The target is a Tat pathway signal sequence domain protein from Stappiaceae.

Target sequence: MRFSQIAAAYATALLMAGTAPAQSQQETPHISLELNKLEASGTACRLSFVMENRSSQDIDAASYEIVVFGKNDVINQMSVFDFGVLPQDKTIVRQFELSNLTCEGTGKLLINGPAGCSTEFVSGHCTTPLSLQSQTSVSLIQ

Starting nanobody, numbered sequentially along the chain: DVQLQASGGGSVQAGGSLRLSCVASQNISIFGTMGWYRQVPGSQRERVALIYGDYTKYAGSVEGRFTISRDNAKNSIYLQMNNLKPEDSAVYYCRAIKGKVYWGQGTQVTVSS

Modelled complex:
Amino acid sequence: MRFSQIAAAYATALLMAGTAPAQSQQETPHISLELNKLEASGTACRLSFVMENRSSQDIDAASYEIVVFGKNDVINQMSVFDFGVLPQDKTIVRQFELSNLTCEGTGKLLINGPAGCSTEFVSGHCTTPLSLQSQTSVSLIQ
Amino acid sequence: DVQLQASGGGSVQAGGSLRLSCVASQNISIFGTMGWYRQVPGSQRERVALIYGDYTKYAGSVEGRFTISRDNAKNSIYLQMNNLKPEDSAVYYCRAIKGKVYWGQGTQVTVSS
Repeated sequence: MRFSQIAAAYATALLMAGTAPAQSQQETPHISLELNKLEASGTACRLSFVMENRSSQDIDAASYEIVVFGKNDVINQMSVFDFGVLPQDKTIVRQFELSNLTCEGTGKLLINGPAGCSTEFVSGHCTTPLSLQSQTSVSLIQ
Repeated sequence: DVQLQASGGGSVQAGGSLRLSCVASQNISIFGTMGWYRQVPGSQRERVALIYGDYTKYAGSVEGRFTISRDNAKNSIYLQMNNLKPEDSAVYYCRAIKGKVYWGQGTQVTVSS
């Protein structure tokens, strides 16, 4: 008996089995949204978000209703943040300024839900789940 | 509160051109993304063009034919539409975001063969 006959048949089967299970577990579509930096801007606070679109489609008009809390867990403001276009497989930075709150006075941010969604207009961000992170002392929650 | 006024629609033969205008009631420098969307009856509104600062993006079906621009001094964005096709016939809406989502009233574009 020679190893060549057995190796050819088994190599084909092993390659087929090894590829299918791993790919299915890594393919859950999502948007990664990271609060990366806070910067004082006079009496305001500039927020930098780092985003990745890890979904199967370009996202053209990503906007979210965000509730900004002060340090005492009291709502400071609620506003729609426009993250705009999120191309597939691209890292994008978007910046926003909180004009009524200092960085030191900012407690946490709640992503209250997608904005600009209706029965007349559904964008990819309306149905694509978020994965949230913060590199700062300010929590980013949903 | 912000009002968006879209205009410049009309009827044109295939291969023709139109320029849409959207005038805001406030200084447009306060907005992040602004853009043009279109809707045919019975369908969802679809993105045509977006502008964010100097960044622009187009739907694949209009790329190379349509150009979005902004003029902060006139509080306006524009959509220059060249080489129009019957498939471009729709109601066109401008959209802007600042704290809320604002839509203009539509302007009808009709392209005949």

All structures and effects described here come from computer prediction, and none has been confirmed by experiment.

## Step 1: Leu50, Lys98 and Gly99

The binder receives isoleucine in place of Leu50, asparagine in place of Lys98 and serine in place of Gly99. Leu50, in CDR2, rests against the target's Asp60 and Val85. In CDR3, Lys98 has no lasting contact, while Gly99 forms a backbone-to-backbone hydrogen bond with the target's Val80.

Predicted binding improves, and this variant becomes the template, the design on which further mutations are made. Ile50 keeps only the Asp60 contact, Asn98 grazes Val80, and Ser99 preserves the backbone bond. The binder's Arg95 also gains a hydrogen bond to the backbone of the target's Gly116. That bond may help, but the gain cannot be assigned to any one mutation.

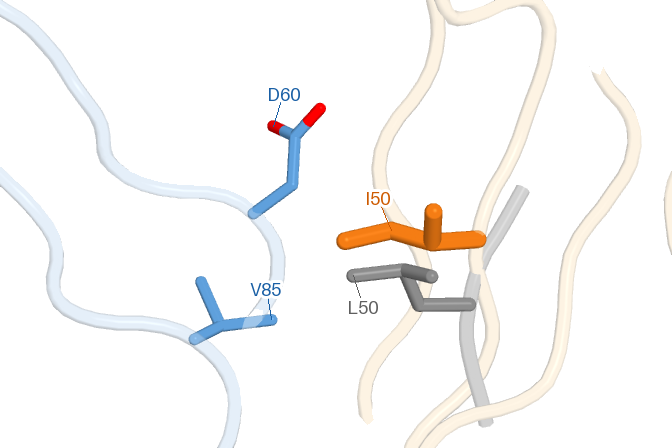
Isoleucine (orange) in place of the binder's Leu50 (gray), with the target's Asp60 and Val85 (blue). Throughout, dashed lines are the polar contacts of just the one model drawn; the discussion ignores those that don't recur across predictions.

## Step 2: Thr33

The mutation is alanine in place of Thr33, in CDR1. The threonine touches the target's Ala61 and hydrogen-bonds to its Asp82 through both backbone and side chain.

This substitution greatly weakens predicted binding, and the template is unchanged. The variant has no reliably modelled position on the target. Alanine lacks a hydroxyl to offer the Asp82 carboxylate, which suggests that this side-chain bond helps anchor the binder.

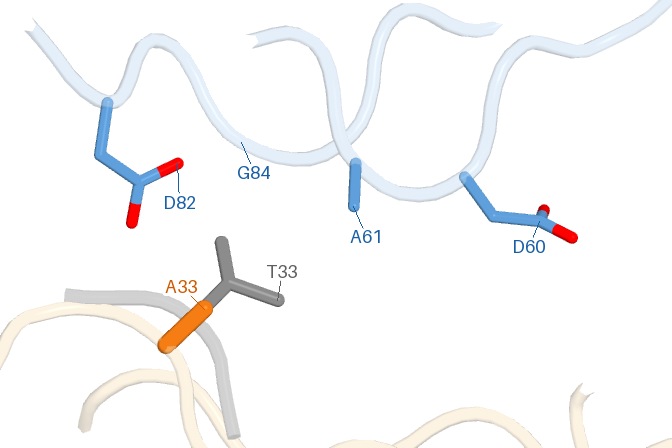
Alanine in place of Thr33, with the target's Asp60, Ala61, Asp82 and Gly84.

## Step 3: Tyr55

This step puts leucine in place of Tyr55, a CDR2 residue that lies against the target's Val85.

The mutation makes the binder much stickier toward the target in the prediction, and it enters the template. Leu55 still meets Val85, and the binder's Lys57 now reaches that valine too. A smaller, aliphatic side chain probably fits this hydrophobic spot better than an aromatic ring and leaves room for the lysine's carbon chain.

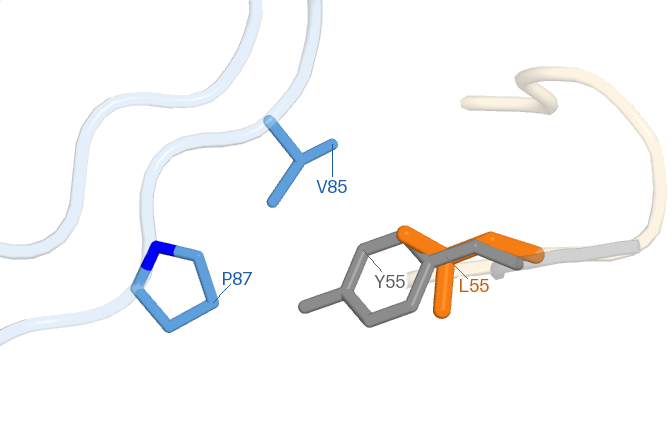
Leucine in place of Tyr55, with the target's Val85 and Pro87.

## Step 4: Gly53 and Ser99

Here the binder takes arginine in place of Gly53 and asparagine in place of Ser99. Gly53, in CDR2, makes no persistent contact, and Ser99 carries the backbone bond to the target's Val80.

The variant is expected to bind more tightly than the template, and both mutations are kept. Asn99 retains the backbone bond. Arg53 sits near the target's Arg94, where like charges would ordinarily repel. The contacts therefore do not explain the gain, and neither mutation can be credited alone.

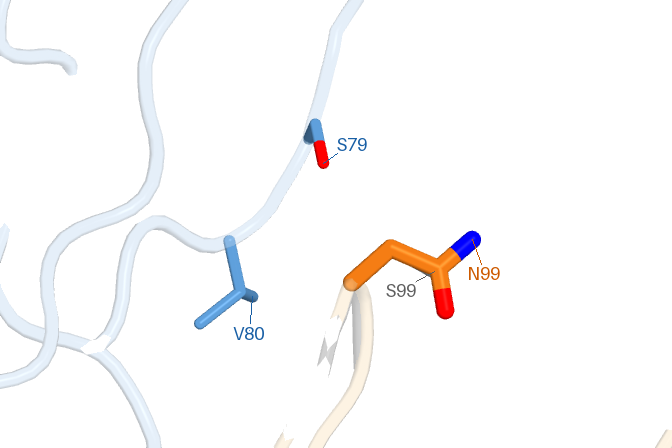
Asparagine in place of Ser99, with the target's Ser79 and Val80.

## Step 5: Tyr52

The mutation is phenylalanine in place of Tyr52, in CDR2. The tyrosine lies against the target's Gly84 and Arg94 and hydrogen-bonds to that arginine.

With this change, computed binding is roughly maintained, and the template keeps its tyrosine. Phe52 loses the hydrogen bond but stays against Gly84 and Arg94 and also touches the target's Phe83. Elsewhere, the binder's Gln44 loses contact with the target's Val122. The ring appears to matter more than the hydroxyl.

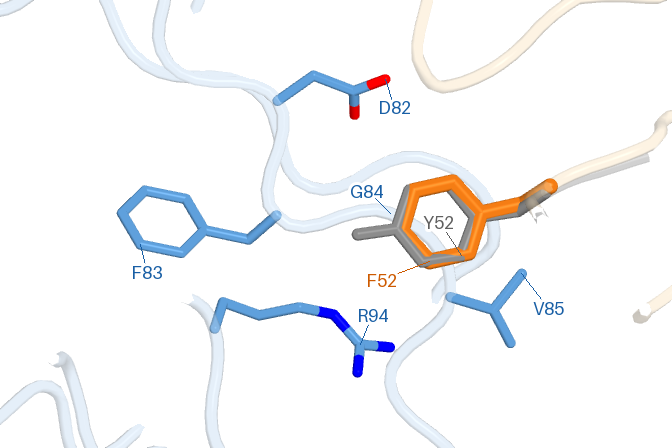
Phenylalanine in place of Tyr52, with the target's Asp82, Phe83, Gly84, Val85 and Arg94.

## Step 6: Met34

This step puts threonine in place of Met34, a CDR1 residue with no sustained contact with the target.

The variant is predicted to associate more readily than the template and replaces it. Thr34 makes no sustained contact either, so any benefit is presumably indirect. This position usually faces the nanobody's core, and a change there might adjust how the neighbouring Thr33 is presented.

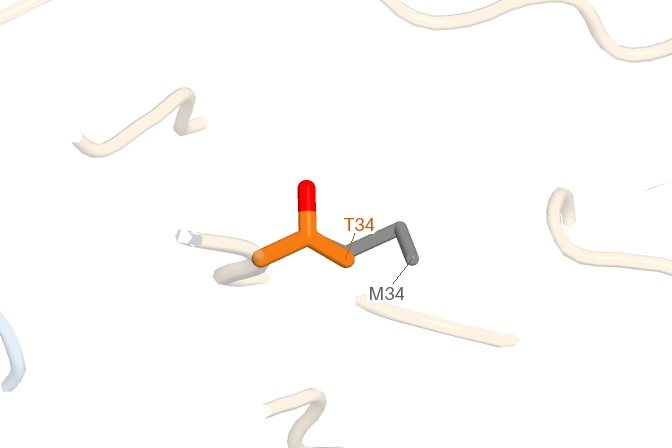
Threonine in place of Met34, with no target residue near enough to be shown.

## Step 7: Val101

The binder receives leucine in place of Val101, a CDR3 residue that nestles against the target's Ala115 and Gly116.

Predicted binding deteriorates, so valine stays. Leu101 touches Gly116 but not Ala115. The binder's Tyr52 also loses contact with the target's Phe83, and its Arg95 with the target's Phe121. The longer side chain may fit poorly against this loop and shift the binder enough to loosen packing elsewhere.

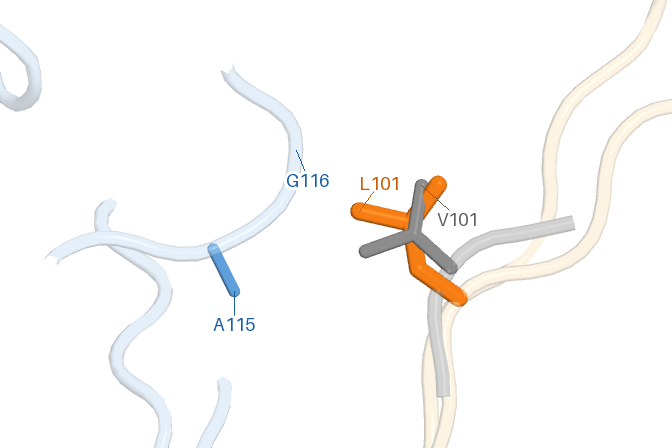
Leucine in place of Val101, with the target's Ala115 and Gly116.

## Step 8: Thr33 and Arg95

The mutations are glutamine in place of Thr33 and glutamine in place of Arg95. Thr33 contacts the target's Ala61 and Asp82. Arg95, in CDR3, hydrogen-bonds to the backbone of the target's Gly116 and leans on its Phe121.

The pair sharply weakens modelled binding and is discarded. No dependable arrangement of the complex emerges. Glutamine can form hydrogen bonds, but it is longer than threonine and shorter than arginine, so it may miss the partners of both. Either mutation could account for the loss.

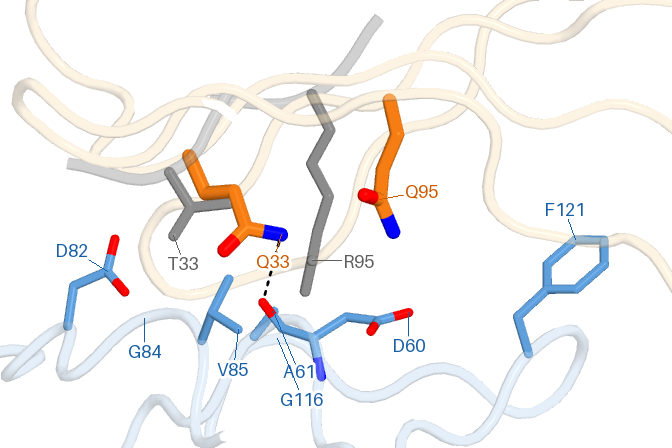
Glutamines in place of Thr33 and Arg95, with the target's Asp60, Ala61, Asp82, Gly84, Val85, Gly116 and Phe121.

## Step 9: Gly32, Tyr52 and Lys100

This step combines alanine in place of Gly32, phenylalanine in place of Tyr52 and isoleucine in place of Lys100. Gly32, in CDR1, brushes the target's Asp82, and Lys100, in CDR3, brushes its Val80. Tyr52 covers the target's Phe83, Gly84 and Arg94, with a hydrogen bond to the arginine.

Together they leave the binder far less sticky in the prediction, and none is kept. The binder's placement becomes uncertain. Since Phe52 alone is tolerated in step 5, suspicion falls on the other mutations. Gly32 may permit a backbone shape that alanine disfavors, although this step does not isolate it.

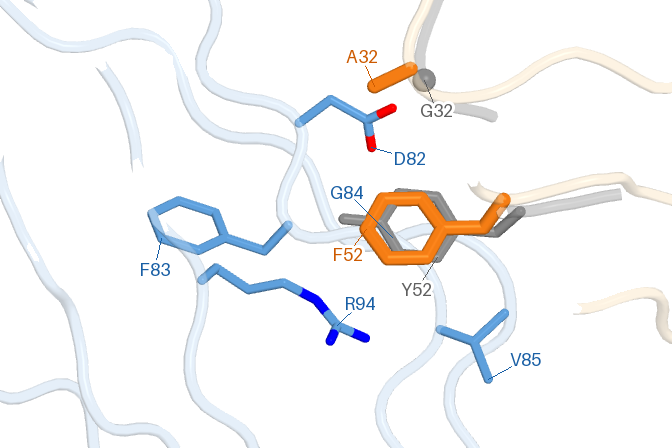
Phenylalanine in place of Tyr52 and alanine in place of Gly32, with the target's Asp82, Phe83, Gly84, Val85 and Arg94.

## Step 10: Gly32, Tyr52 and Asn99

The binder takes tyrosine in place of Gly32, aspartate in place of Tyr52 and tyrosine in place of Asn99. In the template, these positions respectively graze the target's Asp82, cover its Phe83, Gly84 and Arg94, and bond to its Val80 backbone.

The variant is expected to bind much less tightly than the template, which stands. Yet new contacts appear. Tyr32 meets the target's Asp82 and Phe96. Asp52 touches Gly84 and Val85, hydrogen-bonds to the Val85 backbone and forms a salt bridge with Arg94. Tyr99 keeps the backbone bond, and the binder's Ile50 reaches Val85. These gains may fail to repay the loss of the ring at 52 or the glycine at 32, but the contacts alone do not explain the result.

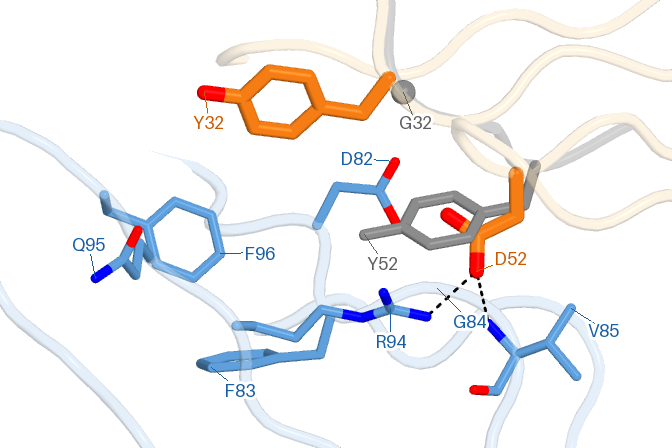
Aspartate in place of Tyr52 and tyrosine in place of Gly32, with the target's Asp82, Phe83, Gly84, Val85, Arg94, Gln95 and Phe96.

## Step 11: Gly32 and Val101

The mutations are aspartate in place of Gly32 and tryptophan in place of Val101. The glycine lightly touches the target's Asp82, and the valine sits against its Ala115 and Gly116.

With both applied, computed binding is greatly reduced, and the template is retained. The prediction yields no trustworthy complex. Asp32 would bring a negative charge near Asp82, while tryptophan adds bulk where even leucine is unfavorable. Either or both could be responsible.

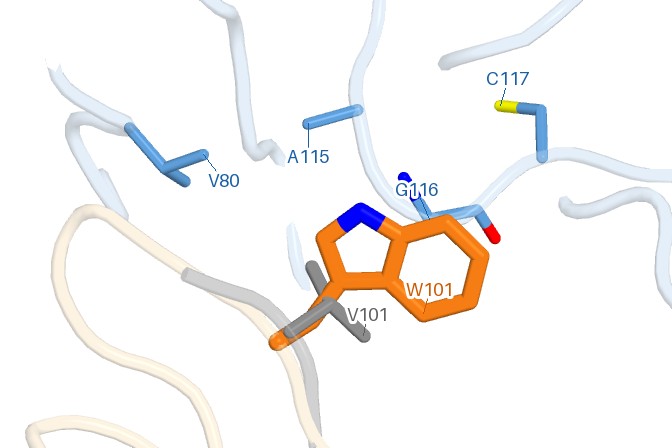
Tryptophan in place of Val101, superimposed on the template's pose, with the target's Val80, Ala115, Gly116 and Cys117.

## Step 12: Thr33 and Tyr52

This step pairs asparagine in place of Thr33 with phenylalanine in place of Tyr52. Thr33 touches the target's Ala61 and bonds to its Asp82, while Tyr52 lies over its Phe83 and Gly84 and bonds to its Arg94.

The variant is predicted to associate less readily than the template and is set aside. Asn33 gives up Ala61 and Asp82 for a hydrogen bond to the target's Asp60 backbone. Phe52 rests on Gly84, Val85 and Arg94 without a hydrogen bond, and the binder's Arg95 loses the target's Phe121. Given step 5, the lost link to Asp82 is the likelier cause.

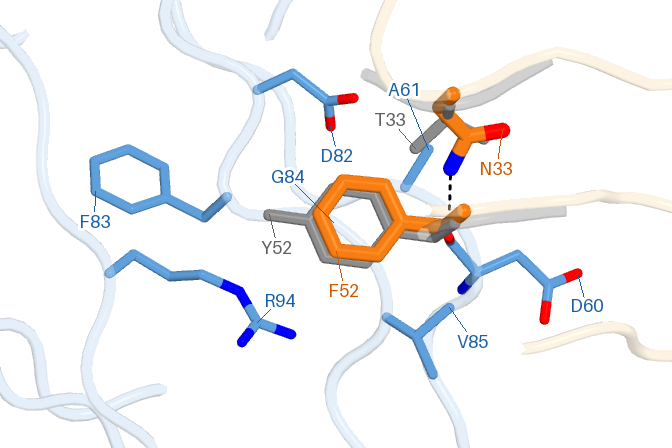
Phenylalanine in place of Tyr52 and asparagine in place of Thr33, with the target's Asp60, Ala61, Asp82, Phe83, Gly84, Val85 and Arg94.

## Step 13: Tyr52

The mutation is alanine in place of Tyr52, whose side chain spans the target's Phe83, Gly84 and Arg94.

Predicted binding deteriorates severely, so tyrosine remains. The variant cannot be placed on the target with confidence. As phenylalanine is tolerated here and alanine is not, the ring probably supplies important packing over the surface that Gly84 leaves open.

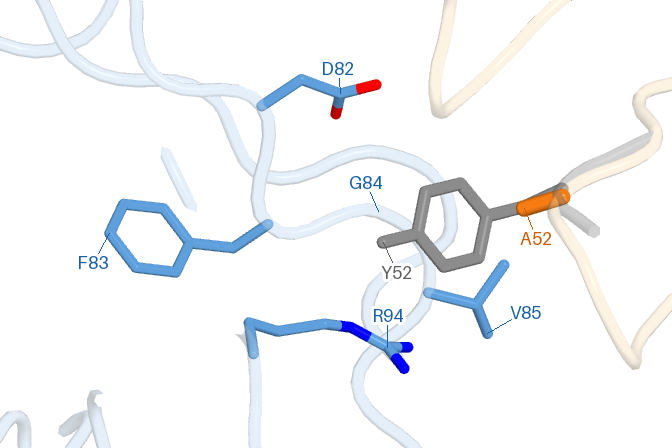
Alanine in place of Tyr52, with the target's Asp82, Phe83, Gly84, Val85 and Arg94.

## Step 14: Arg95

The binder receives methionine in place of Arg95, which bonds to the target's Gly116 backbone and lies against its Phe121.

This substitution greatly weakens modelled binding and is not adopted. No convincing bound structure is found. Methionine is long and flexible but lacks the guanidinium group, which can donate hydrogen bonds and interact favorably with an aromatic ring. A need for that group would also fit the result with glutamine in step 8.

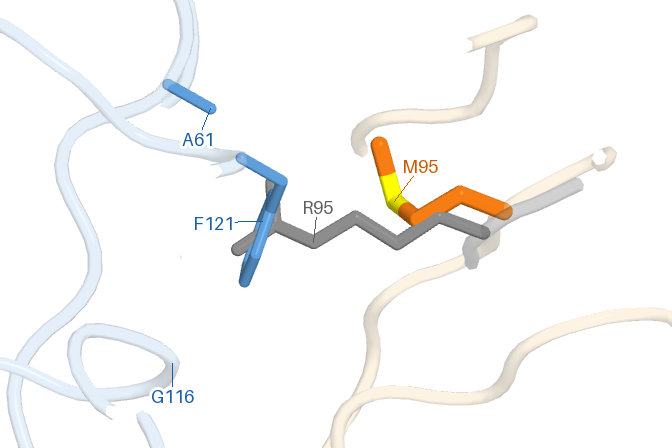
Methionine in place of Arg95, with the target's Ala61, Gly116 and Phe121.

## Step 15: Lys57

This step puts tyrosine in place of Lys57, in CDR2. The lysine forms salt bridges with the target's Asp58 and Asp60 and touches its Val85.

The mutation makes the binder far less sticky in the prediction, and the template keeps lysine. The variant's position on the target is unresolved. A neutral, bulky ring cannot form salt bridges, so this acidic loop probably needs a positive partner.

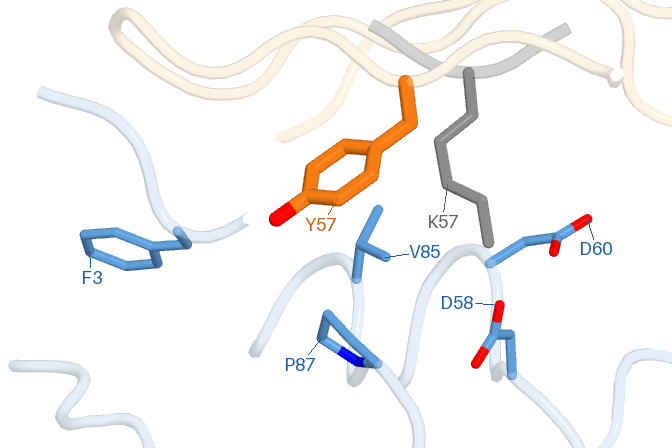
Tyrosine in place of Lys57, with the target's Phe3, Asp58, Asp60, Val85 and Pro87.

## What the predictions favor

The best design is the template from step 6, which carries Thr34, Ile50, Arg53, Leu55, Asn98 and Asn99. It is predicted to bind far better than the starting nanobody, through a confidently modelled interface.

Final sequence: DVQLQASGGGSVQAGGSLRLSCVASQNISIFGTTGWYRQVPGSQRERVAIIYRDLTKYAGSVEGRFTISRDNAKNSIYLQMNNLKPEDSAVYYCRAINNKVYWGQGTQVTVSS

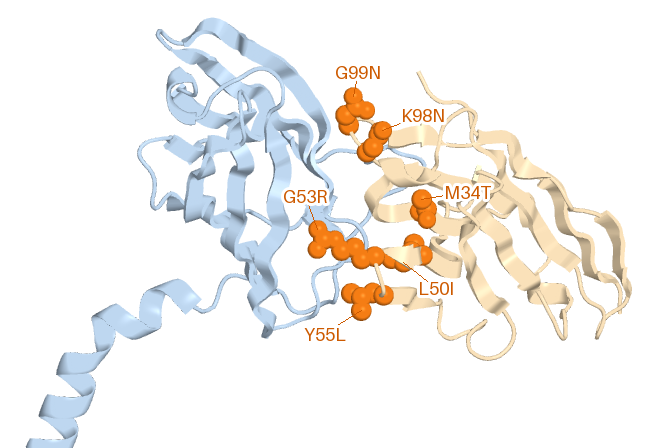
The final complex, with the target in pale blue, the binder in pale orange and the side chains that differ from the start as orange spheres.

The predictions favor threonine at binder position 33 for the target's Asp82, an aromatic ring at 52 over its Gly84 and Arg94, and leucine rather than tyrosine at 55 against its Val85. They also favor lysine at 57 for the acidic Asp58 and Asp60, arginine at 95 for Gly116 and Phe121, and a compact valine at 101 against Ala115 and Gly116. Position 99 bonds to the target's Val80 through its backbone and keeps that bond with varied side chains. Away from the contact surface, threonine is preferred to methionine at 34.

The binder's framework contributes too, although these residues remain untested. Tyr37, Arg45 and Trp103 gather around the target's Phe121, Gln44 bonds to its Thr119 backbone, and Arg45 and Arg47 pair with its Glu120 and Asp60, respectively.

The changes to avoid are replacing Thr33, removing the ring at 52, neutralizing 57 or 95, and enlarging 101. Gly32 is also safest left alone, since every variant that alters it has much weaker predicted binding, though always in company with other mutations.